The starting design was an antibody Fv that sat with its heavy-chain loops against a helix of the target, a DUF2922 domain-containing protein from Bacillus piscicola.

Target: MPEKTLEMRFVNEEKRIVTIRLPSPKENITSQEVSAAMDELLTHSVFSGSASVLASKEGARIVSRAVDPIPLS

Starting design: VH: EVQLVESGGGLVQPGGSLRLSCAASGYTLEADIINWVRQAPGKGLEWMGWILFILDLFIYADSVKGRFTFSLDTSKSTAYLQMNSLRAEDTAVYYCARPRFKSKTAYWGQGTLVTVSS VL: DIQMTQSPSSLSASVGDRVTITCKASQNISKKLAWYQQKPGKAPKALIYSTSKLMSGVPYRFSGSGSGTDFTLTISSLQPEDFATYYCQQYYSKPYTFGQGTKVEIK

Numbering is sequential along each chain; binder residues are marked heavy or light, and all others are the target's. Heavy A31, I33, L52 and I54 lay along the helix at E33, A36, A37, E40 and L41. Heavy L55 reached a hydrophobic patch around M8 and L22, heavy P99 met H44, and heavy R100 formed a salt bridge with E40. All structures and effects described here are computed predictions, plausible but not verified by experiment.

Heavy D32A replaced a CDR-H1 aspartate that had no stable target contact. Set against the starting design, the mutant was a stronger predicted binder, and it became the parent sequence. The alanine only grazed E40, but heavy R98 gained a salt bridge to it. Removing a negative charge near that glutamate probably helped.

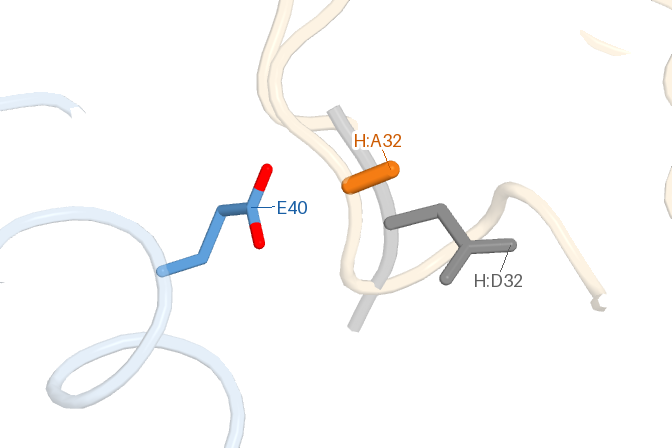
Heavy D32A near E40, with the old side chain gray, the new one orange and the target blue. Throughout, dashed lines are the polar contacts of just the one model drawn; the text goes by what most predictions agree on, which may be fewer bonds.

Heavy I33V/L52T with light Y91L altered residues touching A37, E40, L41, H44 and V46. Affinity was estimated to be far lower than that of the parent sequence. No reliable pose emerged, leaving the responsible mutation unidentified.

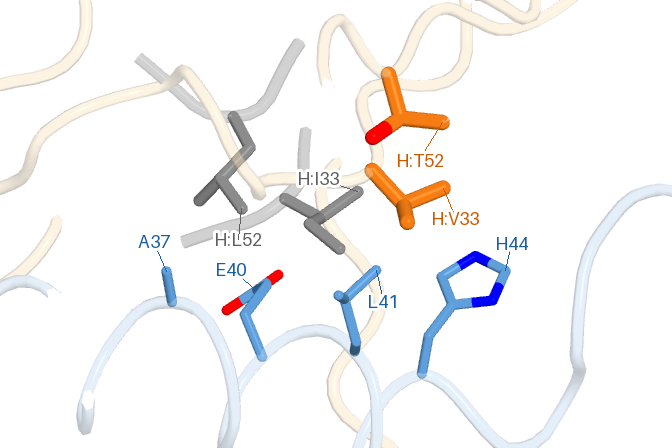
Heavy I33V/L52T with A37, E40, L41 and H44.

Light Y92R changed a CDR-L3 tyrosine that shared a backbone hydrogen bond with S50. Predicted engagement was essentially unchanged, and the tyrosine stayed. The arginine bonded to the G49 backbone and rested on A51, apparently trading one loop contact for others of similar worth.

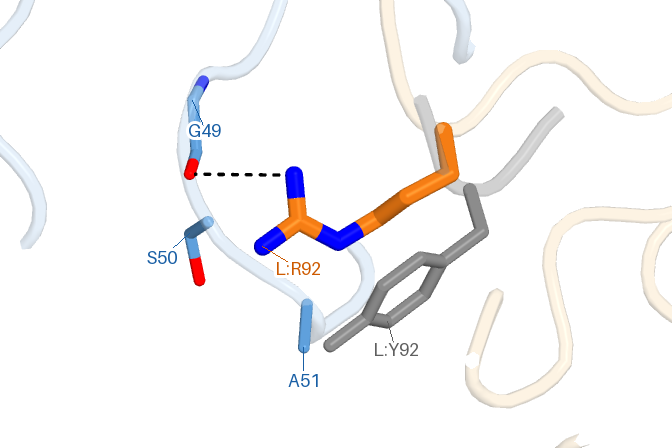
Light Y92R beside G49, S50 and A51.

Light Y91R replaced a tyrosine lying against V46. This form was modelled to grip about as tightly as the parent sequence and was not kept. The pose shifted, and gains such as a backbone hydrogen bond to S45 seemed to offset losses, including the salt bridge from heavy R100 to E40.

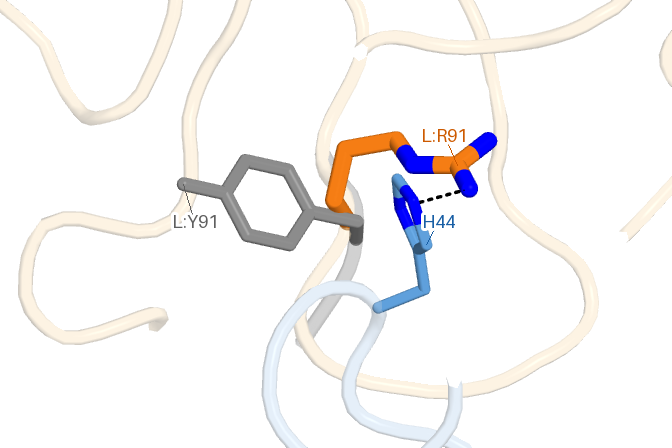
Light Y91R with H44, the old binder laid onto the new pose.

Heavy K102L removed a CDR-H3 lysine bonded to the backbones of T43 and L54. With this mutation, affinity was expected to hold steady, and the parent sequence stood. Leucine kept the T43 backbone bond and packed against L42 and T43, perhaps compensating for the lost bond to L54.

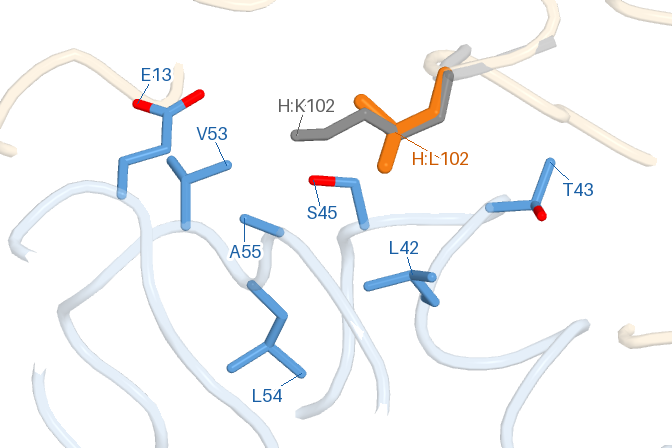
Heavy K102L among L42, T43, V53 and L54.

Heavy I54F/R98Y/K102H with light Y96W changed residues contacting, respectively, E33 and A37, E40, T43 and L54, and F47 and G49. The mutant was predicted to bind more weakly than the parent sequence. It could not be placed with confidence, so loss of the heavy R98 salt bridge was only one possible cause.

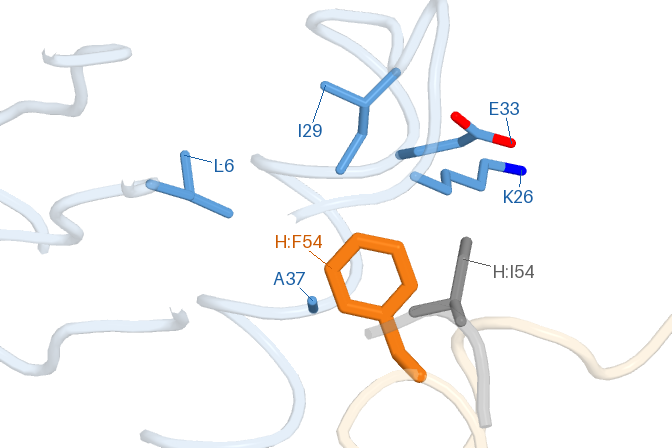
Heavy I54F with K26, I29, E33 and A37.

Heavy I54K/R100H/K102T altered the packing at E33 and A37, a salt bridge to E40, and the bonds to T43 and L54. Against the parent sequence, this was a weaker predicted binder. In a shifted pose the new lysine paired with E33, but the histidine and threonine only brushed the target. The CDR-H3 losses probably outweighed the new salt bridge.

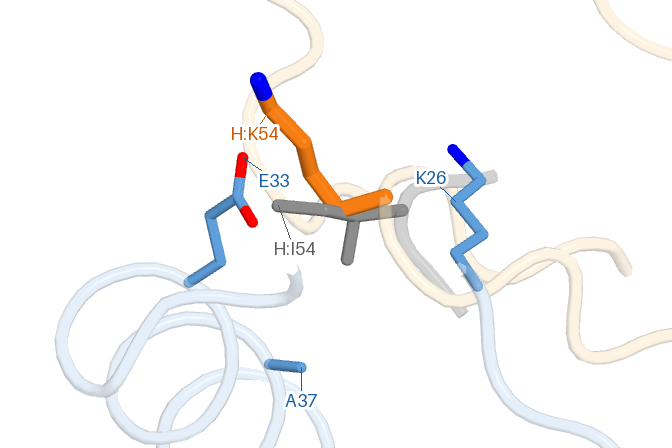
Heavy I54K with K26, E33 and A37.

Heavy I54V/P99M/R100N/F101Y changed the same isoleucine and a CDR-H3 stretch touching E40, T43, H44, V46 and F47. Estimated affinity stayed close to that of the parent sequence, which was retained. Valine met I29 and E33 and tyrosine met T43, while methionine made little contact and asparagine none that lasted. The new packing may have balanced the lost salt bridge.

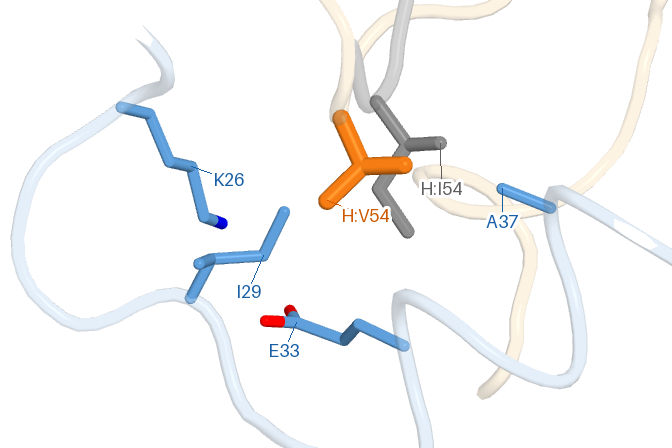
Heavy I54V among K26, I29, E33 and A37.

Heavy I33R/L55Y/S103L with light K32Y replaced residues lying, in order, on the helix around E40, on the M8 and L22 patch, loosely by T43, and on V53. The predicted outcome was a large loss of engagement. No dependable pose was found, though arginine and tyrosine may have been too bulky and polar for heavy positions 33 and 55.

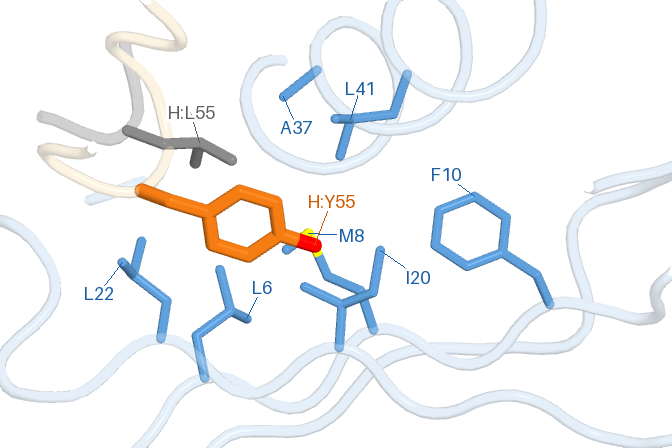
Heavy L55Y laid onto the earlier design's pose, near M8, L22, A37 and L41.

Heavy I54D/R98Y/F101M changed residues that packed against E33 and A37, paired with E40, and contacted T43 and V46. This form was modelled to grip far less tightly. Its placement was uncertain, but adding an acid near E33 while removing a partner of E40 would plausibly suit this acidic helix poorly.

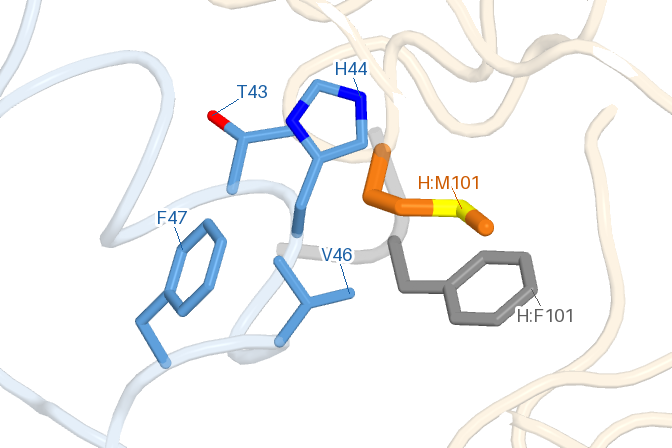
Heavy F101M with T43, H44, V46 and F47.

Heavy A31V/I33V came with light K32R/K94Q. The alanine had skimmed A36 and E40, the isoleucine had covered E40, L41 and H44, light K32 had touched V53, and light K94 had lacked a stable partner. With these mutations, affinity was predicted to rise greatly, and the mutant became the parent sequence.

Heavy V31 packed against E33 and A36, and heavy V33 against E40 and H44. Light R32 hydrogen-bonded to the backbone at L42, T43 and L54, and light Q94 at S45, V46 and F47. Satisfying this exposed backbone was a likely source of the gain, although no mutation was isolated. Heavy I33V, present in an earlier large loss, was evidently tolerable here.

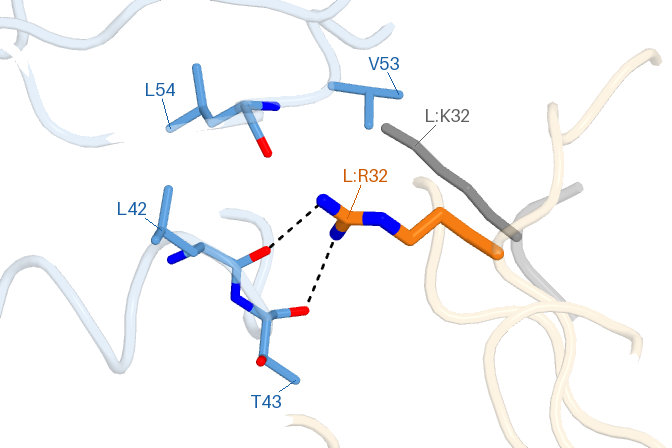
Light K32R with L42, T43, V53 and L54, the old binder laid onto the new pose.

Heavy I54V/P99M/F101Y changed residues now resting on I29 and E33, H44, and T43, respectively. The mutant was predicted to bind more strongly and became the parent sequence. Valine and tyrosine kept those partners, while heavy M99 made a backbone hydrogen bond to H44 that may have outweighed lost contacts with K26 and L54. These mutations had been neutral alongside heavy R100N, but the parent sequence had differed too, so either difference could have mattered.

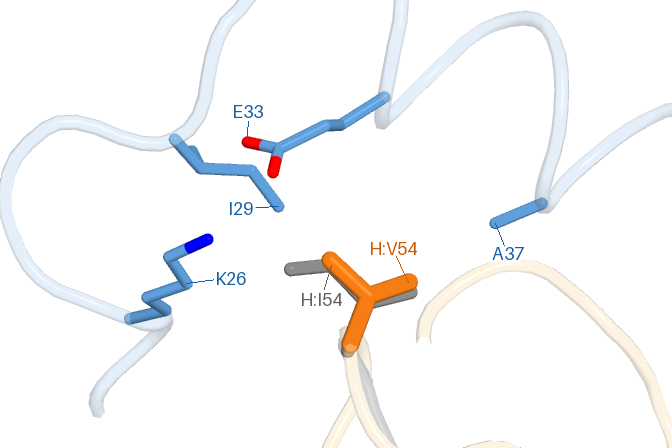
Heavy I54V beside K26, I29, E33 and A37.

Heavy E30L/F58I with light S30Y replaced a glutamate near the like-charged E33, a phenylalanine without lasting contact, and a serine grazing E13 and V53. This was a roughly equivalent predicted binder and was not carried forward. Leucine packed against E33 and tyrosine against V53, but heavy V33 lost its backbone bond to E40, possibly cancelling any relief of repulsion.

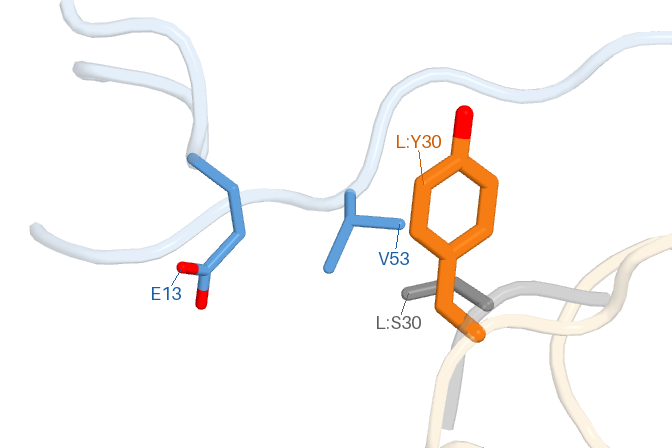
Light S30Y with E13 and V53.

Light S30Y alone replaced that same lightly engaged serine. Estimated affinity was close to that of the parent sequence, so the serine stayed. The tyrosine again lay on V53, while light-chain packing at S48 and S50 lapsed, suggesting an even exchange.

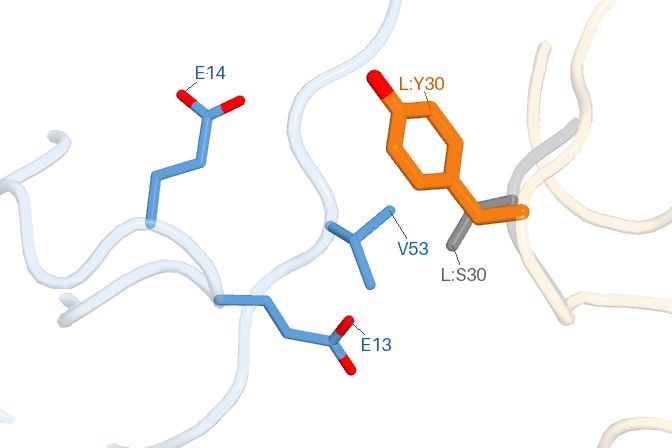
Light S30Y near E13, E14 and V53.

Heavy R100D reversed the charge of an arginine that by now had no persistent target contact. The predicted outcome was a loss of engagement. The aspartate also lacked a partner, but hydrogen bonds from heavy M99 to H44 and light R32 to T43 disappeared. The effect was probably indirect, through loop shape or repulsion from the acidic helix.

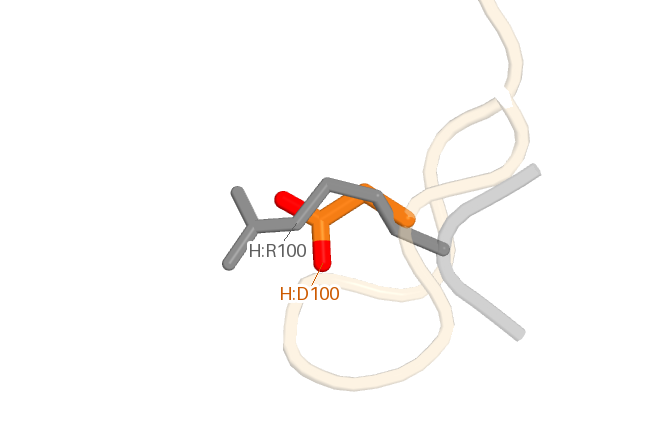
Heavy R100D, with no target residue close enough to draw.

Heavy L57I/K102S with light Y96S changed a leucine on L22, a lysine skimming L42, T43 and A55, and a tyrosine bonded to the S45 backbone. This form was modelled to grip less tightly. Isoleucine still met L22, but the serines scarcely reached the target. Lost hydrogen bonds along T43 to S45 may have cost more than new ones from heavy N35 and W50 returned.

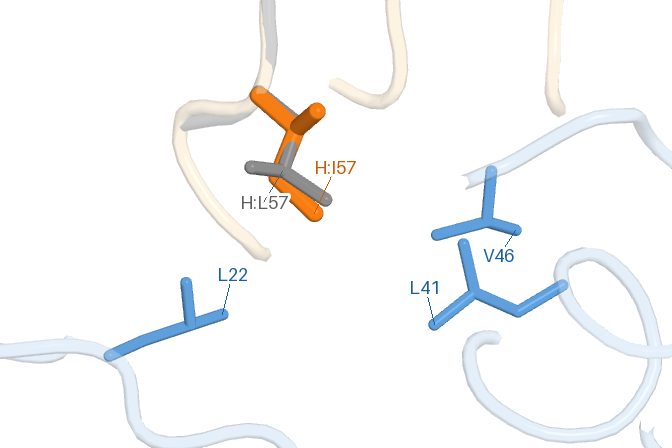
Heavy L57I with L22, L41 and V46.

The best design carried heavy A31V/D32A/I33V/I54V/P99M/F101Y and light K32R/K94Q. It had a confidently modelled interface and was predicted to bind far better than the starting design.

Final design: VH: EVQLVESGGGLVQPGGSLRLSCAASGYTLEVAVINWVRQAPGKGLEWMGWILFVLDLFIYADSVKGRFTFSLDTSKSTAYLQMNSLRAEDTAVYYCARMRYKSKTAYWGQGTLVTVSS VL: DIQMTQSPSSLSASVGDRVTITCKASQNISKRLAWYQQKPGKAPKALIYSTSKLMSGVPYRFSGSGSGTDFTLTISSLQPEDFATYYCQQYYSQPYTFGQGTKVEIK

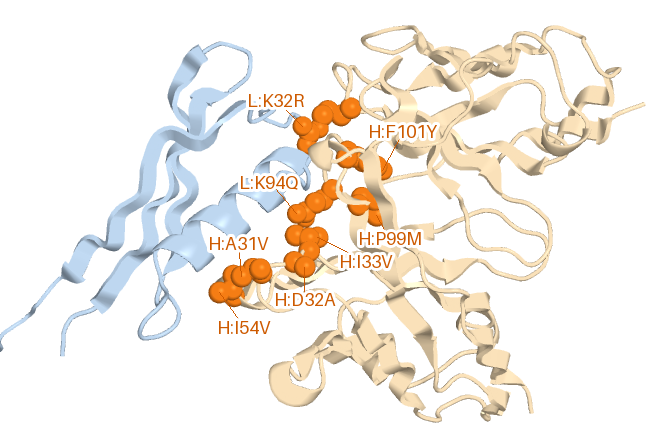
The final complex, with the target pale blue, the binder pale orange and side chains that differ from the start as orange spheres.

The predictions favored aliphatic side chains along the helix and its neighboring hydrophobic patch: valines at heavy 31, 33 and 54, and leucines at heavy 52, 55 and 57. Near E40, they favored a small neutral residue at heavy 32 and an arginine at heavy 98. From L42 to V53, the preferred design relied on hydrogen bonds, many to the target's backbone, from light R32, Y92, S93, Q94 and Y96, with heavy M99 and Y101 at H44 and T43. Most of these preferences rested on grouped mutations or modelled contacts.

The predictions argued against aspartate at heavy 32 or 100 and, less certainly, against replacing heavy R98 or light Y96, or putting bulky polar residues at heavy 33 and 55. Extra packing from light 30 or heavy 102 brought no predicted benefit.